Changing a minibinder against a winged helix-turn-helix regulator

A tryptophan sits in a loop of our target, offering its broad, flat ring to any binder that approaches. The target is a winged helix-turn-helix transcriptional regulator from the Terrabacteria group, possibly just one domain of it, and our binder is a helical protein of 93 residues.

Target sequence: MDESLRAVADPTRRAILRLVRDGELPAGEIAMHFPSISRPAVSQHLRVLTDAGLVDVRPQGNRRLYRWRREGLRDAAAFVDELWSDRLARLKAAAEREEWPERGRAARAHERSSKKERRR

Starting binder: MIKYVKRMFEAMKDLVAGKISKEELKKRFDEVLKEVPEEEREEVLNEFWDWLILDGLLIPLMSALGSNSKEEIKKAIKAFDIALKELDKEENQ

Folding the sequences together gives this model.
């Protein structure tokens, strides 16, 4: 919770997420939108977002493309879920609260929840 | 898509302001989603989350609801008002 929330508390990092919301961008193109800060500062923002699980990095030739990973705000989803749990459970589809799987486990957790029926 | 998110933000603003209960918030969200084709409902909820994050509403929301502070509530209401104006611009593009 704290790491993801700290990452989105910064207005520059939110602006980066807006840029990569609907498409992928390389770091150089992202940096062009922030001329008032240095390229190393932009790279550090991207690292903070990546380390928090809020941005995915996909290689394309010599470049790395950054895109918003929405699953990274699972802790914020749990907060709102406490307010109206029924709706968030359906939104998450996996709806498991006992163990919120890490990134790679989301697919497996979803399959296990569905597979309760397949124990037969 | 943006029009449904705006209605959800209006309901959240009313919750923070103390005008409606959590149960009424759930009811309003249900009403919005019933107007959405079933196959688009997940996308509407994703847009709601995206804008909640992008407009910087998570921290003010959590602070206002957690503290019951008049000042935190006023900050959260102002943040939602700004976000609703931004959504109006996005919808008209």
């Amino acid at each position: 919770m704290d790491e993801s929330l700290r990452a989105v508390a910064d207005p520059t990092r939110r602006a980066i997420l807006r840029l990569v919301r609907d498409g992928e961008l390389p770091a150089g193109e992202i940096a062009m939108h922030f001329p008032s800060i240095s390229r190393p500062a932009v790279s550090q923002h991207l690292r903070v977002l990546t380390d928090a699980g809020l941005v995915d990095v996909r290689p394309q030739g010599n470049r790395r493309l950054y895109r918003w990973r929405r699953e990274g705000l699972r802790d914020a989803a749990a907060f709102v879920d406490e307010l109206w749990s029924d709706r968030l459970a359906r939104l998450k589809a996996a709806a498991e609260r006992e163990e919120w799987p890490e990134r790679g486990r989301a697919a497996r957790a979803h399959e296990r929840s569905s597979k309760k029926e397949r124990r037969r | 898509m943006i029009k449904y998110v705006k209605r959800m933000f209006e309901a959240m603003k009313d919750l923070v302001a103390g005008k409606i209960s959590k149960e009424e918030l759930k009811k309003r969200f249900d009403e919005v989603l019933k107007e959405v084709p079933e196959e688009e409902r997940e996308e509407v909820l994703n847009e709601f989350w995206d804008w909640l994050i992008l407009d910087g509403l998570l921290i003010p929301l959590m602070s206002a609801l957690g503290s019951n502070s008049k000042e935190e509530i006023k900050k959260a209401i102002k943040a939602f008002d700004i976000a609703l104006k931004e959504l109006d611009k996005e919808e008209n593009q």

That tryptophan is the target's Trp84, and at the start the binder surrounds it with Met12, Leu25, Phe29 and Phe48. The binder's third helix also reaches a second target tryptophan, Trp68, flanked by arginines, while its fourth helix meets target Leu5, Ala76 and Phe79. All structures and binding effects here are computed estimates that only experiment could confirm.

1. Leu54, in the binder's third helix, rests against target Leu17, Arg18 and Trp68. Should tyrosine in place of Leu54 count as a predicted gain in binding? Result: No, it is predicted to lose binding, and the starting design stays. The mutant cannot be placed reliably on the target. Perhaps the long, rigid ring does not fit a space that suits leucine.

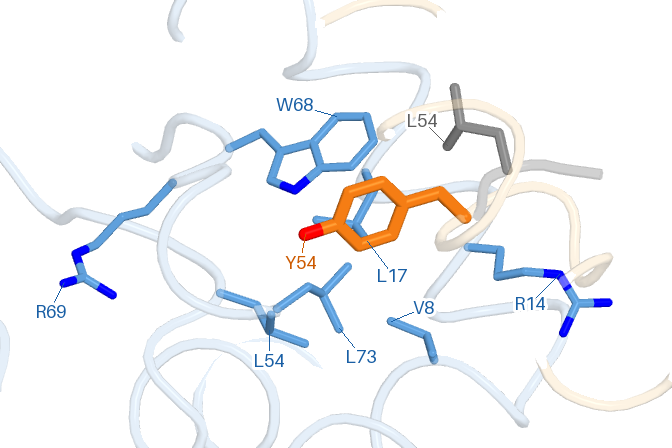
Tyrosine in place of Leu54, overlaid on the earlier pose near target Arg14, Leu17 and Trp68, with the old side chain gray, the new one orange and target residues blue. Throughout, dashed lines are the polar contacts of just the one model drawn; some don't hold up in repeat predictions, and the text doesn't count them.

2. The binder's neighboring Ile53 touches target Val8, Trp68 and Leu73. Does glutamine in place of Ile53 reduce predicted binding? Result: Yes, it does, and we keep isoleucine. No trustworthy binding arrangement emerges. A polar amide probably gains little among these nonpolar side chains in return for shedding its water.

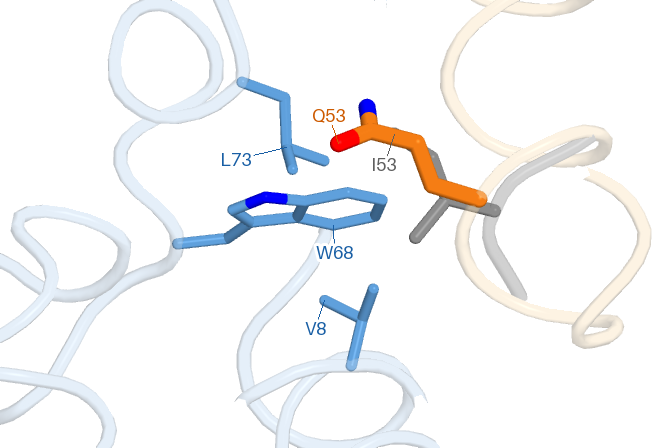
Glutamine in place of Ile53, overlaid on the earlier pose beside target Val8, Trp68 and Leu73.

3. Suppose the binder acquires threonine in place of Leu54, the residue against target Leu17, Arg18 and Trp68. Which way does predicted binding move? Result: Downward, most likely, so leucine stays. The mutant's position is again uncertain. Threonine is shorter and more polar, so with both a larger and a smaller residue faring worse, we may suspect a need for close fit.

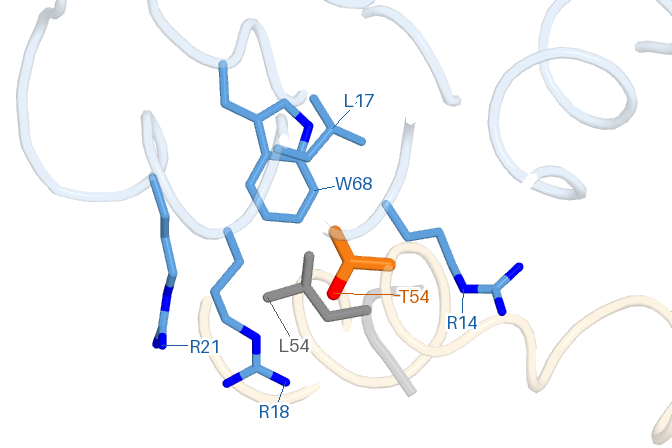
Threonine in place of Leu54, overlaid on the earlier pose near target Leu17, Arg18 and Trp68.

4. The binder's Leu45, in the third helix, has no lasting contact with the target. What do we expect from lysine in place of Leu45? Result: Binding is predicted to improve, and this becomes the best design so far. Lys45 lies against target Trp84, plausibly because its long chain and positive tip suit an aromatic ring. The binder also shifts, so its Phe48 gains target Val80 while its Lys22 leaves Leu83, and that shift may contribute.

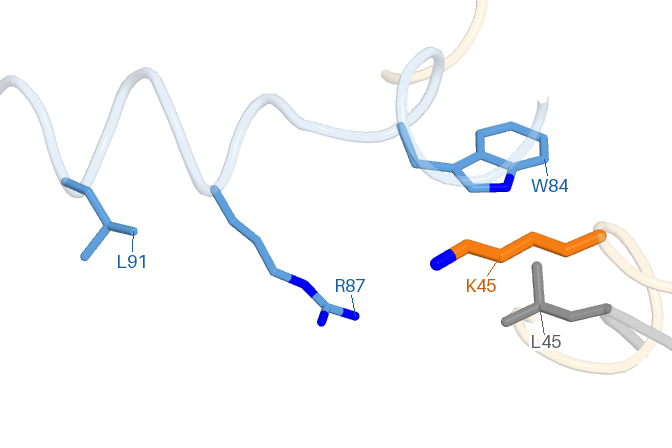
Lysine in place of Leu45, with target Trp84, Arg87 and Leu91.

5. In the binder's second helix, Lys26 only grazes target Leu83 and Ser85. Would glutamine in place of Lys26 weaken or strengthen the modelled grip? Result: It strengthens the modelled grip greatly, and we carry it forward. Gln26 hydrogen-bonds to the backbone of target Glu82 and rests on Ser85, while binder Leu58 picks up Ala77. The amide seems to turn a glancing contact into a well-directed one.

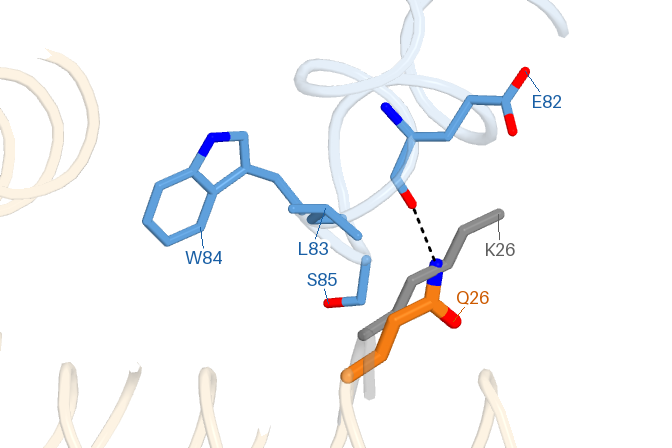
Glutamine in place of Lys26, with target Glu82, Leu83, Trp84 and Ser85.

6. Glu90, in the binder's fifth helix, now forms a salt bridge with target Arg18. Does alanine in place of Glu90 leave predicted binding unchanged? Result: No, it goes down, and glutamate stays. Ala90 makes no lasting contact, so the lost charge pair is the likely cause.

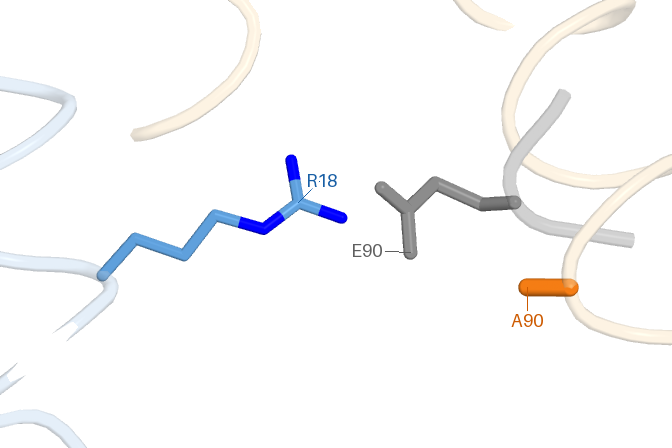
Alanine in place of Glu90, with target Arg18.

7. Gly56, in the loop after the binder's third helix, brushes target Arg14. Is serine in place of Gly56 a predicted gain? Result: No, it is a large predicted loss, and we keep glycine. No dependable placement is found. So light a contact hardly explains this, but the loop may need a backbone bend that glycine adopts most easily.

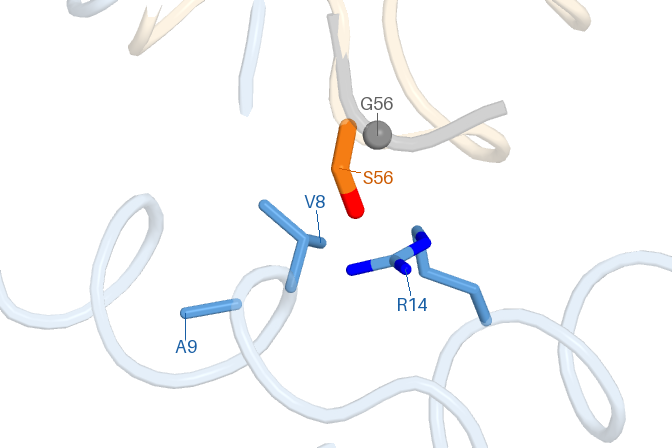
Serine in place of Gly56, overlaid on the earlier pose near target Val8, Ala9 and Arg14.

8. Lys22, in the binder's second helix, lies along target Glu82 and forms a salt bridge with it. Does methionine in place of Lys22 reduce predicted binding? Result: Yes, sharply, so lysine stays. Met22 touches target Leu83 instead, and the binder shifts. Its Trp49 gains Ala76, but its Leu52, Leu58 and Met62 lose Val80, Ala77 and Leu5 respectively. The charge pair probably helps position the whole binder.

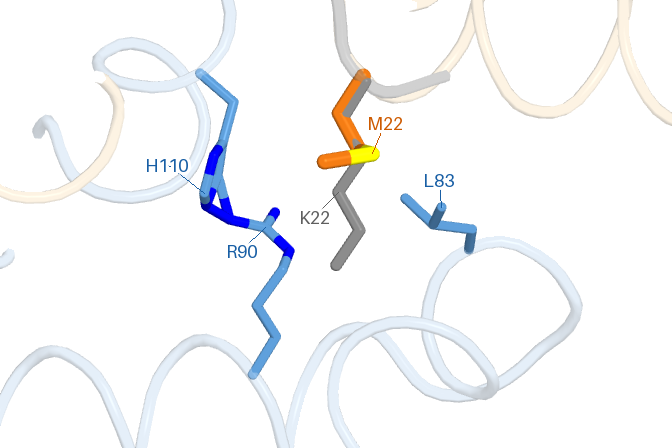
Methionine in place of Lys22, with the old binder overlaid on the new pose, near target Leu83 and Arg90.

9. The binder's Phe29, in the second helix, touches target Leu83 and Trp84, and its Lys45 also meets Trp84. With leucine in place of Phe29 and arginine in place of Lys45, where does predicted binding go? Result: Far downward, and neither change is kept. Leu29 retains only Trp84, and Arg45 just skims Trp84 and Leu88. Binder Met12 loses Leu83, Lys22 loses its salt bridge, and Leu58 trades Ala77 for Ala76. The cover around Trp84 seems to loosen, though we cannot blame either change alone.

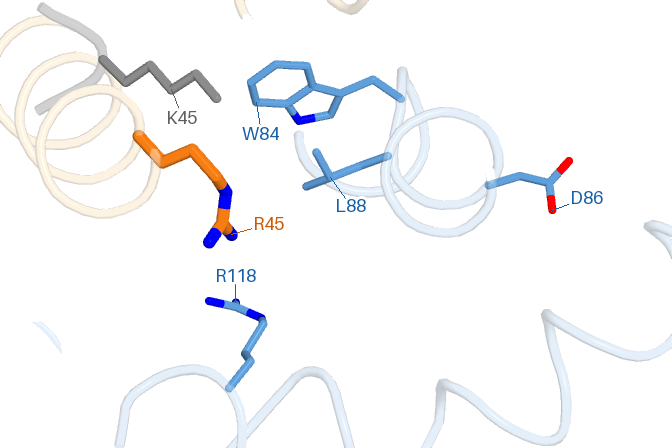
Arginine in place of Lys45, with target Trp84, Asp86 and Leu88.

10. The binder's Leu54 still touches target Leu17, Arg18 and Trp68, and now also has a backbone hydrogen bond to Arg14. What outcome do we expect for valine in place of Leu54? Result: Predicted binding is badly impaired, so leucine stays. The mutant finds no convincing position. Valine is nonpolar, so that property is apparently not enough. Like threonine, it is short and branches next to the backbone, which may spoil both reach and helix.

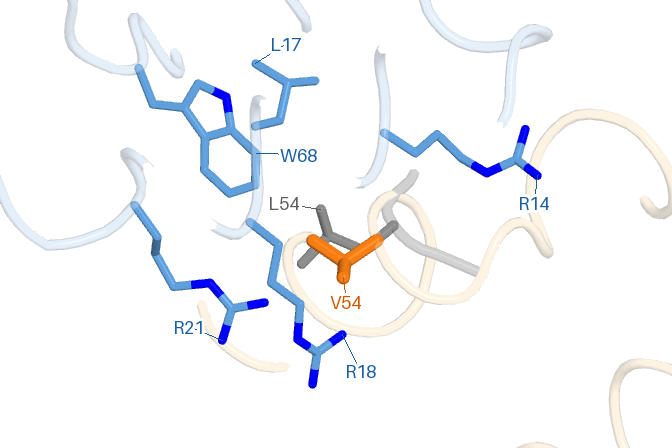
Valine in place of Leu54, with target Arg14, Leu17, Arg18 and Trp68.

11. Glu47, in the binder's third helix, forms a salt bridge with target Arg21. Would isoleucine in place of Glu47 weaken or strengthen the modelled grip? Result: It weakens the modelled grip greatly, and glutamate stays. How the mutant sits is unresolved. Presumably a hydrocarbon side chain cannot replace an acid as the arginine's partner.

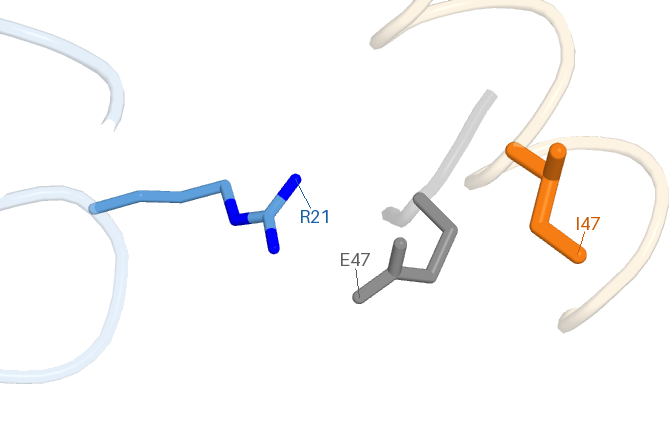
Isoleucine in place of Glu47, with target Arg21.

12. Return to the binder's Glu90 and its salt bridge with target Arg18. Does glutamine in place of Glu90 leave predicted binding unchanged? Result: No, it falls, and we keep glutamate. Gln90 makes only faint contact with Arg18. Glutamine has nearly the same shape but no charge, so together with the alanine mutant it suggests that the negative charge is what counts.

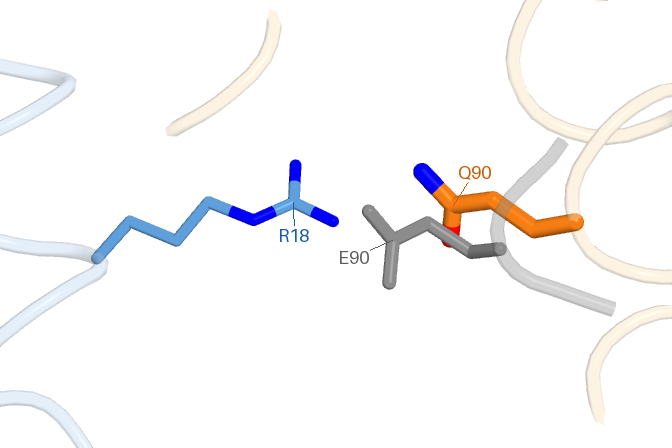
Glutamine in place of Glu90, with target Arg18.

13. In the binder's third helix, Trp51 leans on target Arg18 and Arg21, and Ile53 on Val8, Trp68 and Leu73. Do phenylalanine in place of Trp51 and leucine in place of Ile53 make a predicted gain? Result: No, they bring a large predicted loss, and both are dropped. The complex has no reliable arrangement. A smaller ring against the arginines or different branching against Trp68 could be responsible, and this mutant cannot separate them.

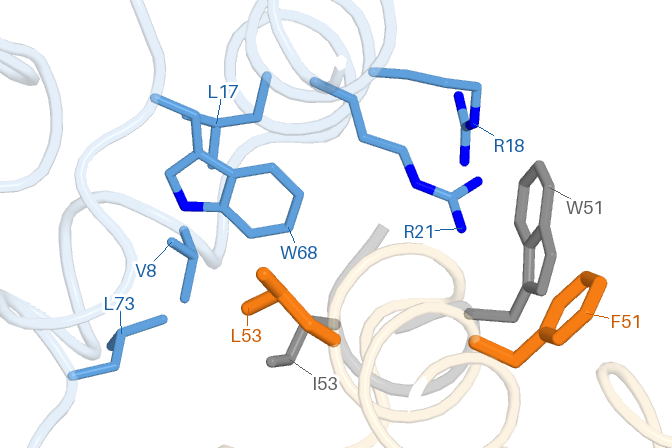
Phenylalanine in place of Trp51 and leucine in place of Ile53, with target Val8, Arg18, Arg21, Trp68 and Leu73.

14. The binder's Phe29 meets target Leu83 and Trp84, while its Leu54 meets Arg14, Leu17, Arg18 and Trp68. Do leucine in place of Phe29 and isoleucine in place of Leu54 reduce predicted binding? Result: Yes, severely, and neither is kept. The binder cannot be located with confidence. Isoleucine branches as valine does, which fits a preference for leucine's shape, but Leu29 also appeared in an earlier poor mutant, so either may contribute.

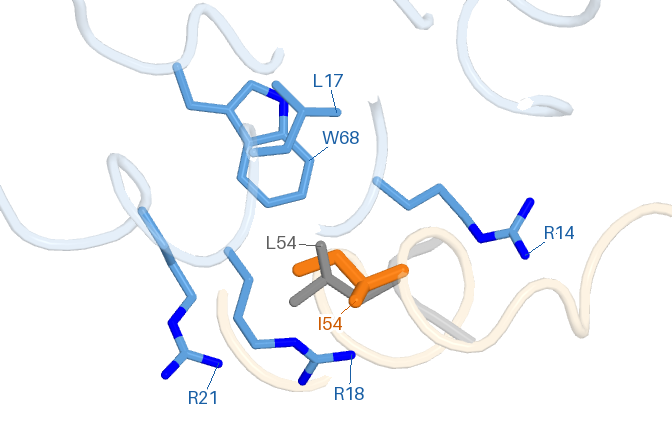
Isoleucine in place of Leu54, with target Arg14, Leu17, Arg18 and Trp68.

15. The binder's Trp49, in the third helix, now touches target Arg74 and Val80, and its Met62, in the fourth, touches Leu5 and Phe79. With phenylalanine in place of both Trp49 and Met62, which way does predicted binding move? Result: Upward, most likely, and both changes join the best design so far. Phe49 contacts target Arg70, Ala76, Ala77 and Val80, while Phe62 keeps Leu5 and Phe79. Binder Met12 moves from Leu83 to Phe79, and Glu42 pairs with Arg90, though close to the like-charged Asp86. Binder Leu52 and Leu58 lose Val80 and Ala77. The smaller ring may settle better over the alanines, or the new ring may suit Phe79, so credit belongs to the pair.

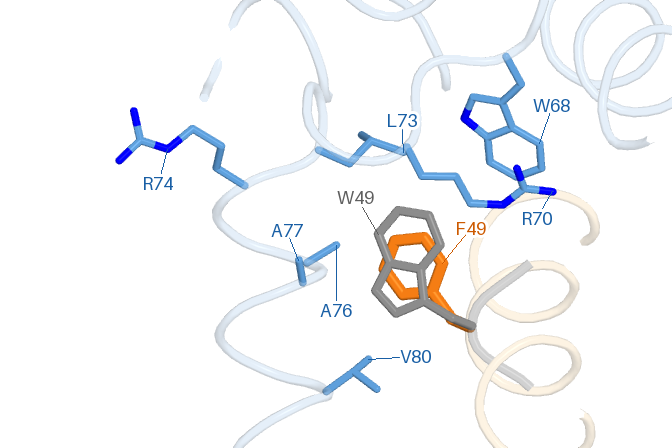
Phenylalanine in place of Trp49, with target Arg70, Arg74, Ala76, Ala77 and Val80.

16. The binder's Ile53 sits against target Val8, Trp68 and Leu73, and its Glu90 pairs with Arg18. What do we expect from aspartate in place of Ile53 with lysine in place of Glu90? Result: Predicted binding is heavily impaired, and both are discarded. No credible placement remains. One change would put a charge in a nonpolar patch and the other would set like charges together, so both are plausible causes.

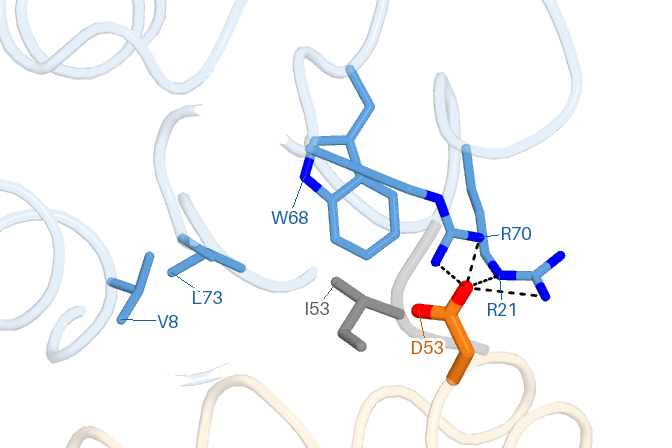
Aspartate in place of Ile53, with target Val8, Trp68 and Leu73.

17. The binder's Gln26 hydrogen-bonds to the backbone of target Glu82 and touches Leu83, while Leu52, in the third helix, grazes Val80. Would tryptophan in place of Gln26 and phenylalanine in place of Leu52 weaken or strengthen the modelled grip? Result: They weaken the modelled grip greatly, and neither stays. Trp26 lies on target Leu83 and Arg87, and Phe52 on Val80. However, the backbone hydrogen bond disappears, as do binder Lys22's salt bridge and binder Asp30's hydrogen bond to Ser85. Binder Glu42 does move away from Asp86, but that relief and the added bulk apparently cannot repay the lost polar contacts. The two changes cannot be judged separately.

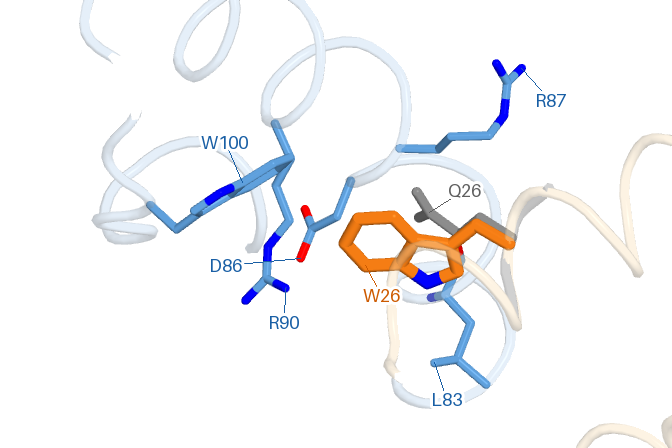
Tryptophan in place of Gln26, with the old binder overlaid on the new pose, near target Leu83, Asp86 and Arg87.

18. The binder's Phe49 covers target Arg70, Ala76, Ala77 and Val80. Does arginine in place of Phe49 leave predicted binding unchanged? Result: No, it drops steeply, and phenylalanine stays. Arg49 keeps Val80 but leaves the alanines and brings its positive charge near target Arg70. Binder Lys22 loses its salt bridge, Leu25 loses Leu83, and Asp30 loses its bond to Ser85. Repulsion and poorer nonpolar cover probably act together.

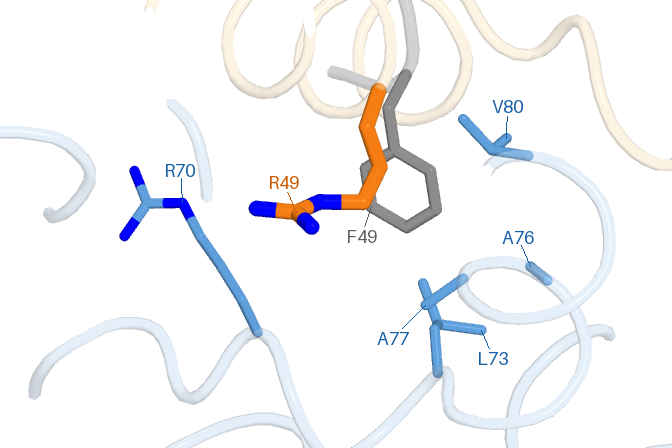
Arginine in place of Phe49, with target Arg70, Ala76, Ala77 and Val80.

The best design overall is mutant 15, which carries Gln26, Lys45, Phe49 and Phe62. It has a confidently modelled interface and is predicted to bind far better than the start.

Final binder: MIKYVKRMFEAMKDLVAGKISKEELQKRFDEVLKEVPEEEREEVKNEFFDWLILDGLLIPLFSALGSNSKEEIKKAIKAFDIALKELDKEENQ

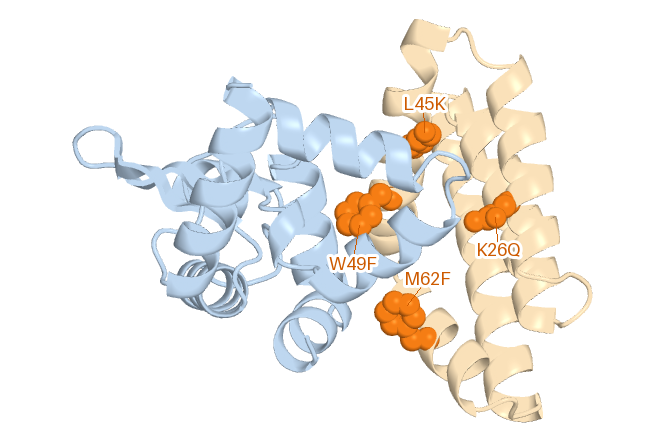
The whole final complex, with the target pale blue, the binder pale orange and the side chains that differ from the start as orange spheres.

So what does this target want? At its Trp68, the predictions favor closely fitted nonpolar side chains, the binder's Ile53 and Leu54, followed by glycine at position 56. Beside that patch, they favor acids facing the target's arginines: binder Glu47 for Arg21 and Glu90 for Arg18. Binder Asp50 also pairs with Arg21 and Arg70, though it is never varied.

Along the target helix bearing Ala76, Phe79 and Val80, the predictions favor phenylalanines at binder positions 49 and 62, introduced together. Around target Trp84, the favored design keeps Phe29 and Phe48 and adds Lys45, which in the final model also pairs with Asp86. At target Glu82, the predictions favor binder Lys22 for the side-chain charge and Gln26 for the backbone hydrogen bond.

They argue against resizing Leu54, making position 53 polar, adding a side chain at 56, removing the charges at 22, 47 or 90, and placing a positive charge at 49. Even a larger nonpolar contact appears to be a poor trade when it costs a well-placed polar bond.